The site on small ribosomal subunit protein bS16 poses a mixed chemical problem. Aromatic and aliphatic side chains lie among arginines, lysines and acidic residues, beside a loop whose backbone offers hydrogen bonds. A binder, here a nanobody, has to cover the nonpolar surfaces without stranding the polar groups between them. Nothing is assayed: all structures and effects on binding are model predictions.

Target sequence: MVVIRLARFGRKKRPFYRIVVTDSRKRRDSGWIESIGYYNPLTDPVTVKIDEERLNYWLGVGAKMSERVKKLSGK

Starting nanobody: QVQLQESGGGLVQAGGSLRLSCAASGSIISKNTNGWYRQAPGKEREFVAAILVGGSTVYADSVKGRFTISRDNAKNTVYLQMNSLKPEDTAVYYCAVHERRRPGSDYWGQGTQVTVSS

Here is the predicted structure of the unmutated complex.
Amino acid sequence: MVVIRLARFGRKKRPFYRIVVTDSRKRRDSGWIESIGYYNPLTDPVTVKIDEERLNYWLGVGAKMSERVKKLSGK
Amino acid sequence: QVQLQESGGGLVQAGGSLRLSCAASGSIISKNTNGWYRQAPGKEREFVAAILVGGSTVYADSVKGRFTISRDNAKNTVYLQMNSLKPEDTAVYYCAVHERRRPGSDYWGQGTQVTVSS
């Protein structure tokens, strides 16, 4: 199953997230298929960037969003 | 500055085969996700196949059983073997490397045309 989720980057105390398309049947340490955006909670205001064309493409082929991605995308 | 160059496209009859290659100018193939995408005129870019950092593969349903992605880390090259080609596979094929570093960079090739005649 293809899932769109957050992947944590950054160092301890400095979180940064990429919004990534993954195959949930593969090990998490295998990486992701494609990155479609990022979320930086450390900026004021917080930064959320989502490639809407790629998001819509993946949703159209049956990908599911995690709860956190649903909230960030407003869908 | 990394560059990707696709080759191996061309005109082929339905039922035929082609092998695409994607050569990278930097040593980035083994540490990142490598993907093949395609785009026909007037359509959005479609995912075709990926080989993940750990070596596992993912395929679009439309190509499963017909296409095989592989890579040769020593040659810094990714391949797409396309068998049992159909007219619907006609598109410009792009390879991509999805870099894992922050703030993450994607690298794309210039594309190679694949045309499948009936």

Numbering is sequential along each chain, with no antibody scheme. In the starting framework, Phe47 lies against target Ile33, Tyr57 and Trp58, and Tyr37 hydrogen-bonds to target Glu34. Thr33 in CDR1 bonds to the backbone of target Trp32, CDR2 meets target Lys26 and Ser30, and CDR3 reaches target Arg18 and Trp32. Each variant is built on and compared with the template, the best design so far.

Variant R100Y/R101G has a predicted affinity similar to that of the start. In CDR3, Tyr100 contacts target Gly31 and Trp32 and bonds to the latter's backbone, while the backbone bond to target Arg18 passes from position 100 to Gly101. The rearrangement brings no net benefit and is not kept.

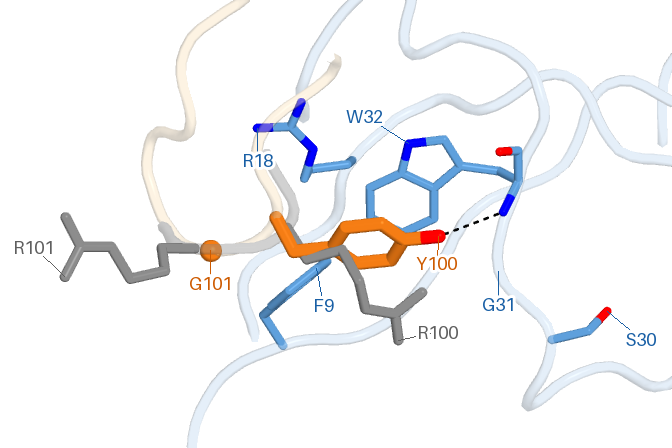
R100Y/R101G near target Arg18, Gly31 and Trp32, with old side chains gray, new ones orange and target residues blue. Dashes in these pictures mark polar contacts in a single prediction; the text follows the consensus of the predictions, so the two can differ.

What G54N/R100Y is predicted to do to binding is strengthen it. Gly54 in CDR2 only grazes target Ser30, whereas Asn54 rests against it and forms a backbone-to-backbone hydrogen bond. Tyr100 keeps the contact with target Trp32, although binder positions 99 and 100 lose their bonds to target Arg18. Either change could supply the gain, and both enter the template.

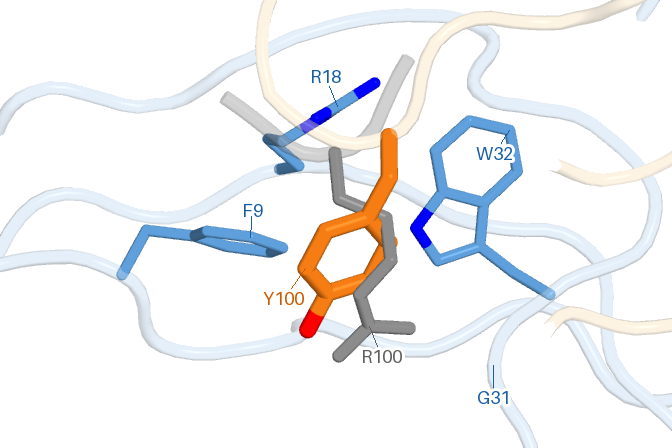
R100Y with target Phe9, Arg18, Gly31 and Trp32.

The binder is changed by N54I/E99D, and what follows for modelled binding is impairment. Ile54 still touches target Ser30 but lacks the backbone bond, and the shorter Asp99 loses a faint contact with target Trp32. A β-branched residue at 54 may suit the loop poorly, though its effect is not isolated.

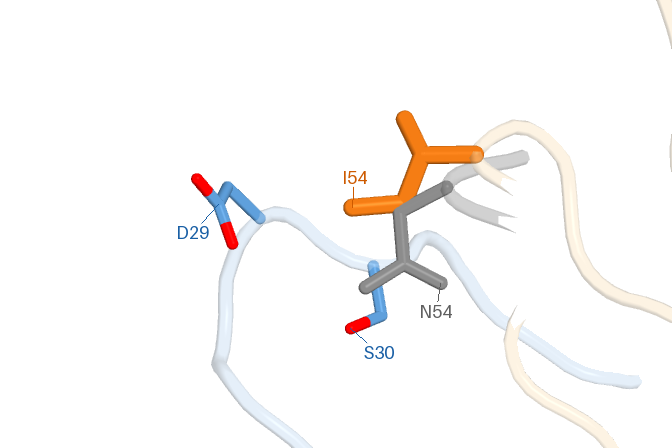
N54I beside target Asp29 and Ser30.

Variant T33W/Y100L has a far lower predicted affinity. In the template, Thr33 bonds to the backbone of target Trp32 and touches target Ile33, while Tyr100 lies against that tryptophan. The variant cannot be placed reliably, so its contacts are unknown; an indole may be too large for the threonine's space.

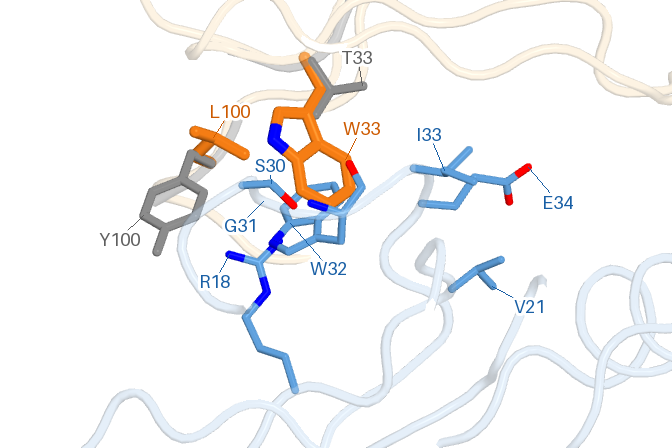
T33W/Y100L laid onto the template's pose, near target Gly31, Trp32 and Ile33.

What N54G/S56R does to computed binding is weaken it greatly. Gly54 gives up the bond and close contact with target Ser30. Ser56 sits against target Lys26, but Arg56 hardly meets it, plausibly because the positive charges repel.

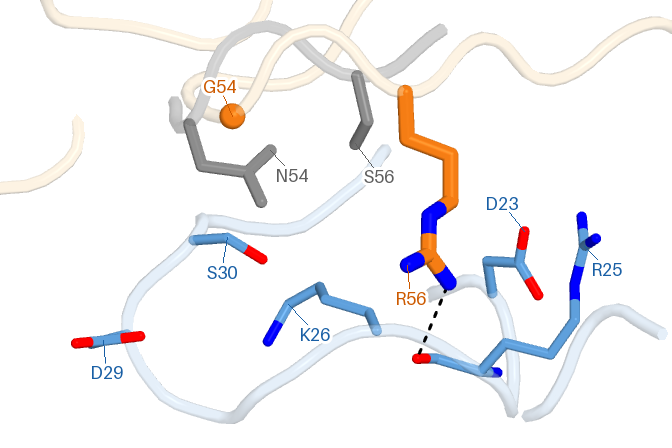
N54G/S56R with target Lys26, Asp29 and Ser30.

The binder is changed by T33W/R101E, and severe impairment is predicted. No dependable arrangement of the complex emerges. Arg101 has only a marginal contact with target Arg18 to lose, so suspicion falls on Trp33, which again removes the hydroxyl suited to bonding with the target backbone.

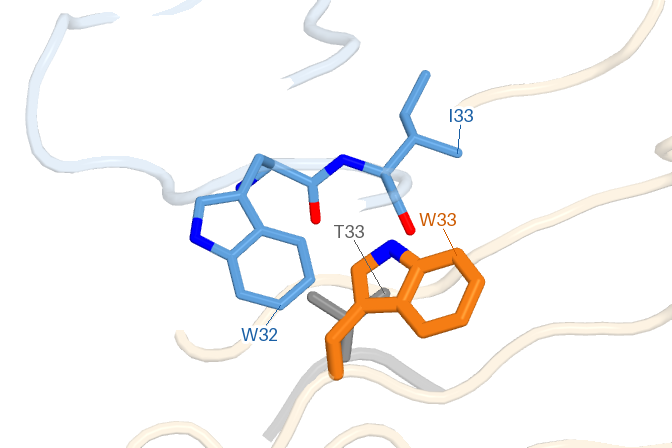
T33W superimposed on the template's pose, beside target Trp32 and Ile33.

For variant T33E/H98Y, expected affinity is far lower. Its placement is also uncertain. Glu33 would bring a charge to where threonine meets nonpolar target Ile33, and Tyr98 enlarges a residue that only skims target Ile33 and Glu34. Either could disrupt the fit.

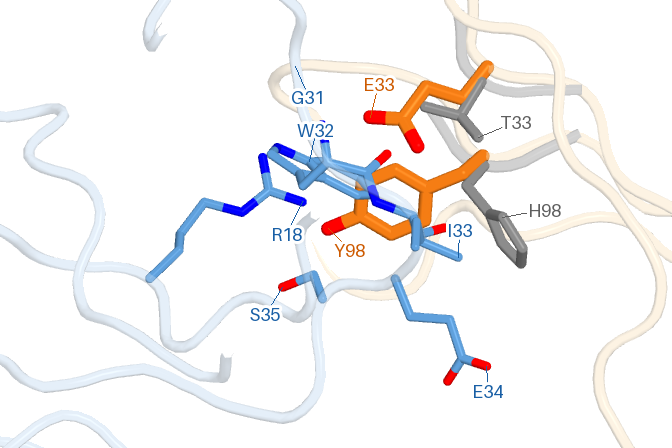
T33E/H98Y laid onto the template's pose, with target Trp32, Ile33 and Glu34.

T33L/V53L is predicted to weaken binding greatly. The model finds no convincing way to dock this variant. Val53 bonds to target Ser30 through its backbone, which leucine could also do, but Leu33 cannot replace the threonine hydroxyl. The repeated losses implicate binder position 33, although it never changes alone.

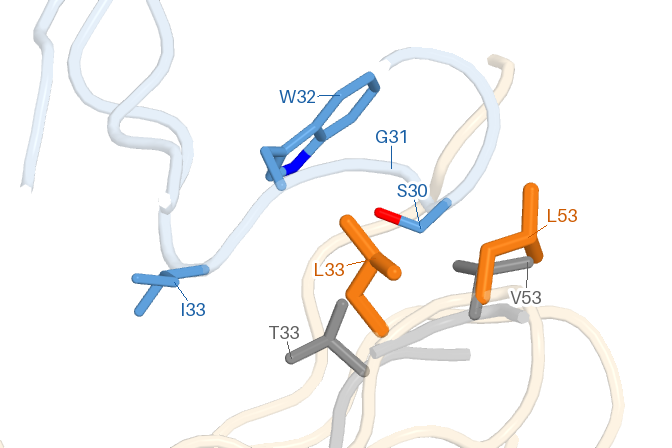
T33L/V53L near target Ser30, Gly31, Trp32 and Ile33.

The binder is changed by S30E/P103R, and what follows for predicted binding is enhancement. Binder position 30 has no stable target contact before or after, and Arg103, like the proline, only brushes target Arg18. The gains lie nearby: Arg102 meets target Phe16, and the Gly104 backbone bonds to target Arg18, although Asn54 loses its bond to target Ser30. Removing proline may let CDR3 settle differently. Both changes join the template.

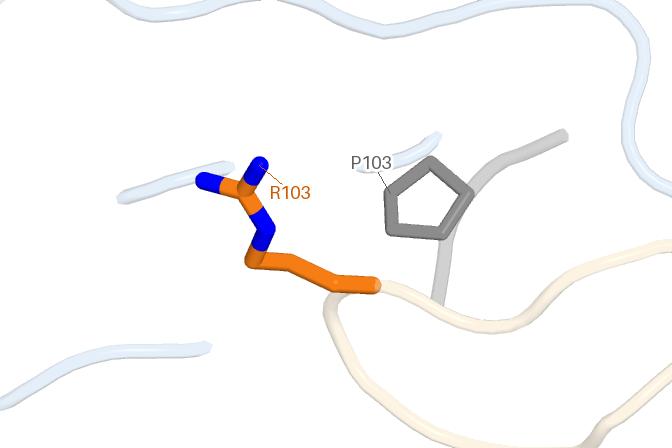
P103R, with the old binder laid onto the new pose and no target residue close enough to draw.

Variant V53R/N54S has a computed affinity similar to the template's. Arg53 retains valine's backbone bond to target Ser30 and extends to target Gly31, while Ser54 bonds to target Ser30 through both backbone and side chain. The added contacts yield no evident advantage, and the template stands.

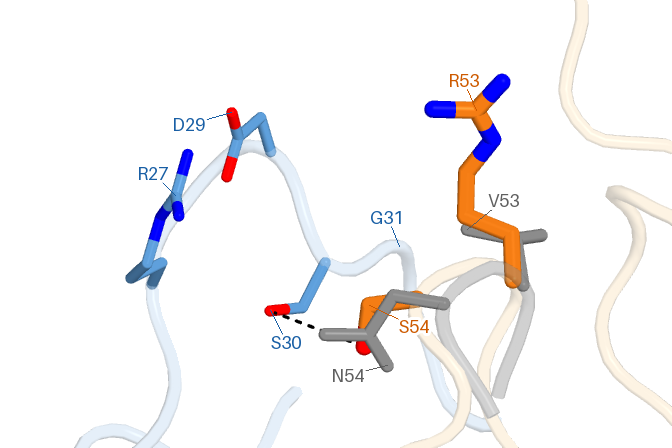
V53R/N54S with target Arg27, Asp29, Ser30 and Gly31.

What V58I/G104D does to modelled binding is weaken it sharply. Ile58 fits more closely than valine against target Asp23 and Ile33. Asp104, however, loses glycine's backbone bond to target Arg18, and Arg102 leaves target Phe9 and Phe16. No salt bridge to the target arginine compensates, and the loop may need glycine's conformational freedom.

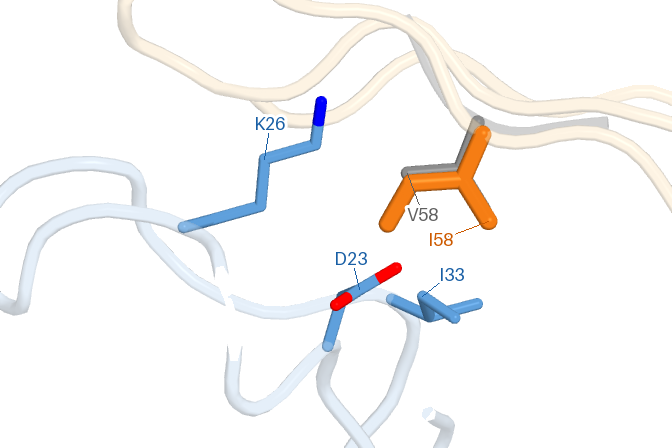
V58I beside target Asp23, Lys26 and Ile33.

The binder is changed by V53R/R101G, and the predicted result is enhancement. Arg53 adds contact with target Gly31, and Gly101 preserves the backbone bond to target Arg18. Elsewhere, Tyr100 gains contact with target Phe9, and Leu52 with target Lys26. Shedding a bulky cation near target Arg18 may ease the fit, but each change has also appeared in a neutral pair, so neither earns sole credit. Both are carried forward.

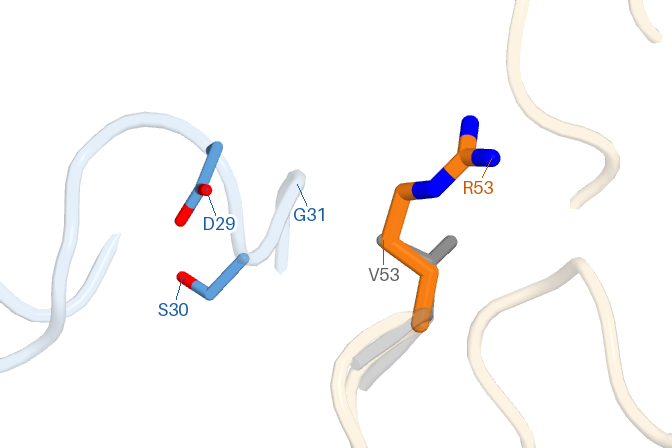
V53R with target Asp29, Ser30 and Gly31.

Variant Y100G/G104Y has a far lower predicted affinity. Tyr100 spans target Phe9, Gly31 and Trp32, whereas Gly100 scarcely reaches the tryptophan. Tyr104 contacts target Arg18, Trp32 and Ser35, but binder positions 101 and 104 lose their backbone bonds to that arginine, with Arg102 bonding instead. A ring at 104 apparently does not substitute for the earlier arrangement.

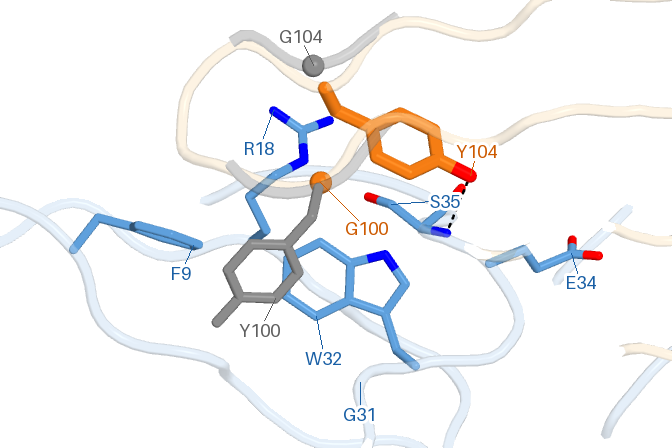
Y100G/G104Y among target Phe9, Arg18, Trp32 and Ser35.

S56V/G101D is expected to weaken binding greatly. Val56 keeps serine's contact with target Lys26, yet Leu52 and Thr57 lose theirs. Asp101 forfeits the backbone bond to target Arg18 despite its complementary charge, and Tyr100 parts from target Phe9. Disturbance of either loop could explain the loss.

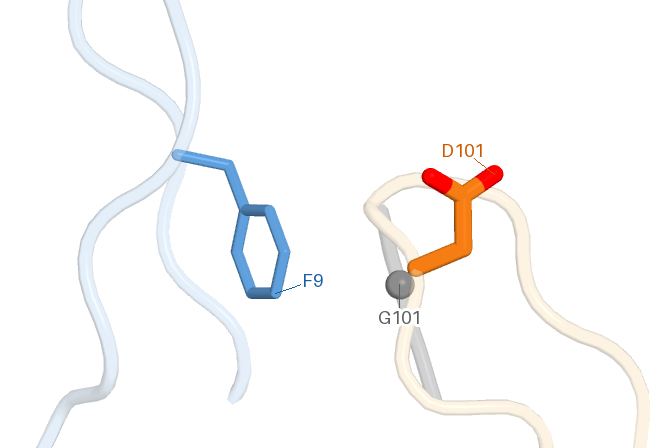
G101D near target Phe9.

The binder is changed by Y100R/G101R, and what follows for computed binding is severe impairment. Arg100 holds target Gly31 and Trp32 but not Phe9, while Arg101 keeps the backbone bond to target Arg18. Added positive charge near that arginine may be costly. The opposite changes are neutral in the starting design, so their effect seems to depend on the surrounding sequence.

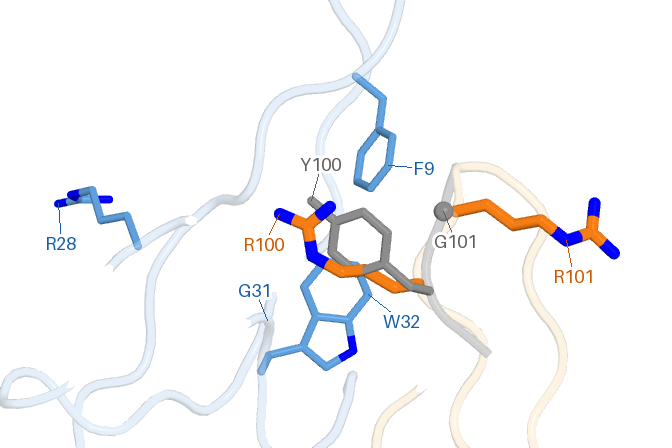
Y100R/G101R with target Phe9, Arg28, Gly31 and Trp32.

Variant S56E/G101L has a lower modelled affinity. Glu56 stays against target Lys26 and adds contact with target Arg27, including a bond to its backbone. Leu101 retains the bond to target Arg18. These contacts do not explain the decline.

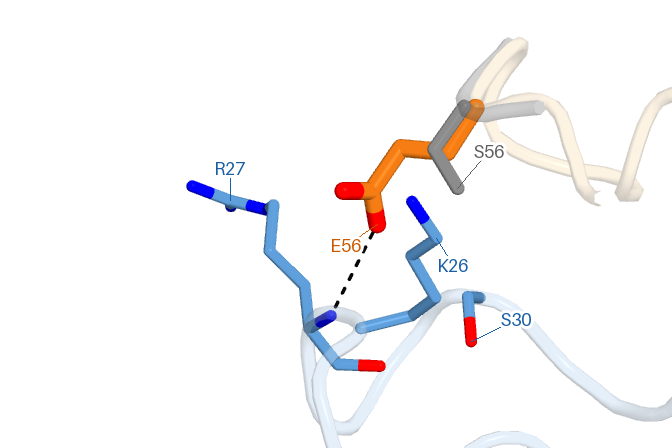
S56E beside target Lys26, Arg27 and Ser30.

What Y100S/D106N is predicted to do to binding is weaken it. Ser100 is too small to reproduce tyrosine's coverage of target Phe9, Gly31 and Trp32. Asn106 turns a glancing contact with target Ser35 into a hydrogen bond to its backbone, apparently without making up the difference.

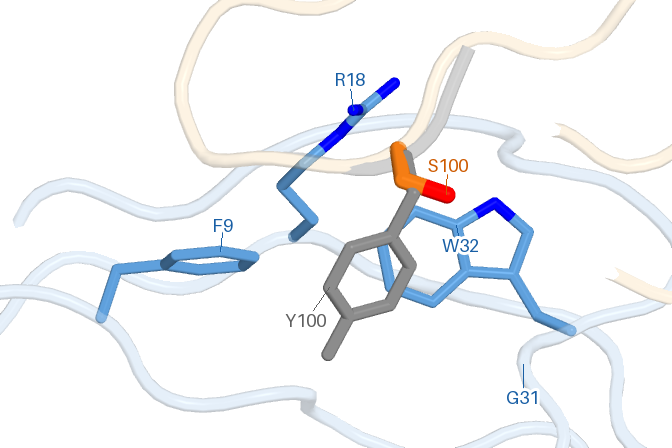
Y100S with target Phe9, Arg18, Gly31 and Trp32.

The binder is changed by R102K/D106S, with essentially no net effect on predicted binding. Lys102 lies against target Phe9 and Phe16 as arginine does, suggesting that either long side chain serves. Backbone bonds to target Arg18 shift from binder positions 101 and 104 to 102 and 103, and Ser106 loses only a slight contact with target Ser35. The template is unchanged.

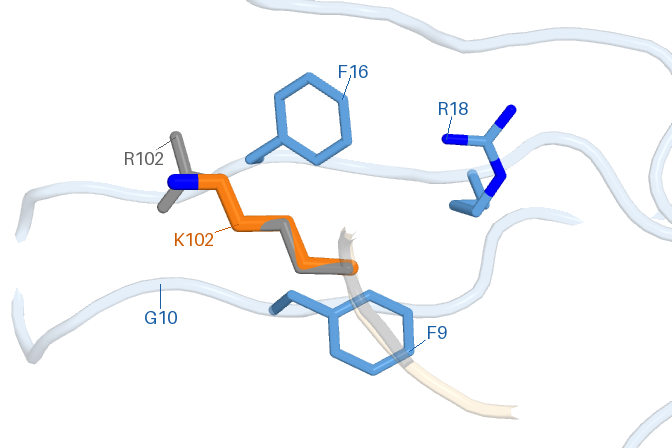
R102K near target Phe9, Gly10, Phe16 and Arg18.

Variant T57Y/Y100D has a predicted affinity similar to the template's. Binder Tyr57 keeps threonine's backbone bond to target Lys26. Asp100 contacts target Trp32 but loses Phe9 and Gly31, while Asn54 regains its backbone bond to target Ser30. Compensation is possible, but the contacts do not settle why losing the ring is tolerated here. Neither change is kept.

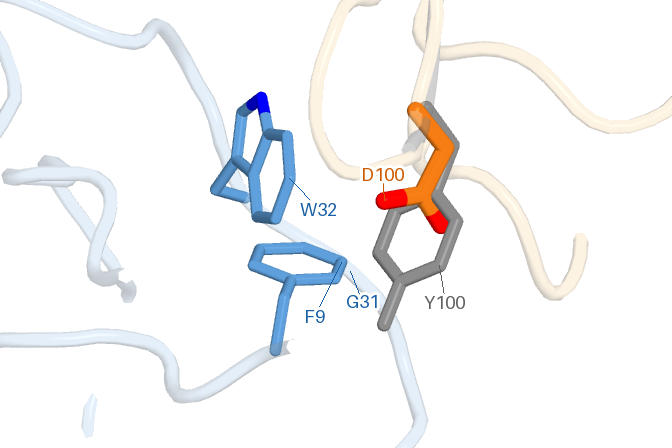
Y100D beside target Phe9, Gly31 and Trp32.

The best design overall carries S30E/V53R/G54N/R100Y/R101G/P103R. Its interface is modelled with confidence, and its predicted binding is far better than that of the start.

Final nanobody: QVQLQESGGGLVQAGGSLRLSCAASGSIIEKNTNGWYRQAPGKEREFVAAILRNGSTVYADSVKGRFTISRDNAKNTVYLQMNSLKPEDTAVYYCAVHEYGRRGSDYWGQGTQVTVSS

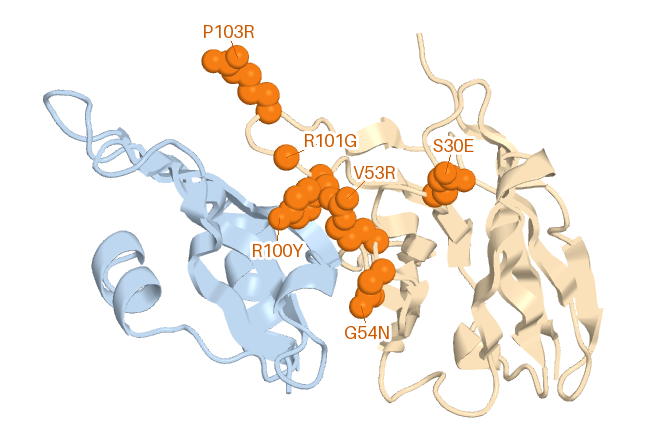
The whole final complex, with the target pale blue, the binder pale orange and side chains that differ from the start as orange spheres.

The predictions favor a binder that pairs with the backbone of the target's Ser30 to Trp32 loop and covers the nonpolar surfaces nearby. Small, hydroxyl-bearing Thr33 appears central, since every variant placing a bulky, aliphatic or acidic residue there fares far worse. Framework Phe47 supplies a ring against target Ile33, Tyr57 and Trp58, and Tyr37 a hydrogen bond to target Glu34, though neither is varied. In CDR2, the favored arrangement has Leu52 against target Ile33, Arg53 and a small polar residue at 54 (asparagine or serine) against target Ser30, and Ser56 beside target Lys26.

In CDR3, the predictions favor Tyr100 across target Phe9, Gly31 and Trp32, although aspartate is tolerated alongside T57Y. They also favor arginine or lysine at 102 against target Phe9 and Phe16, and glycines at 101 and 104 that present backbone to target Arg18. Because the changes come in pairs, these assignments remain inferences. They argue against replacing binder Thr33, enlarging Ser56 or either glycine, and assuming that an opposite charge or an extra contact will improve predicted binding.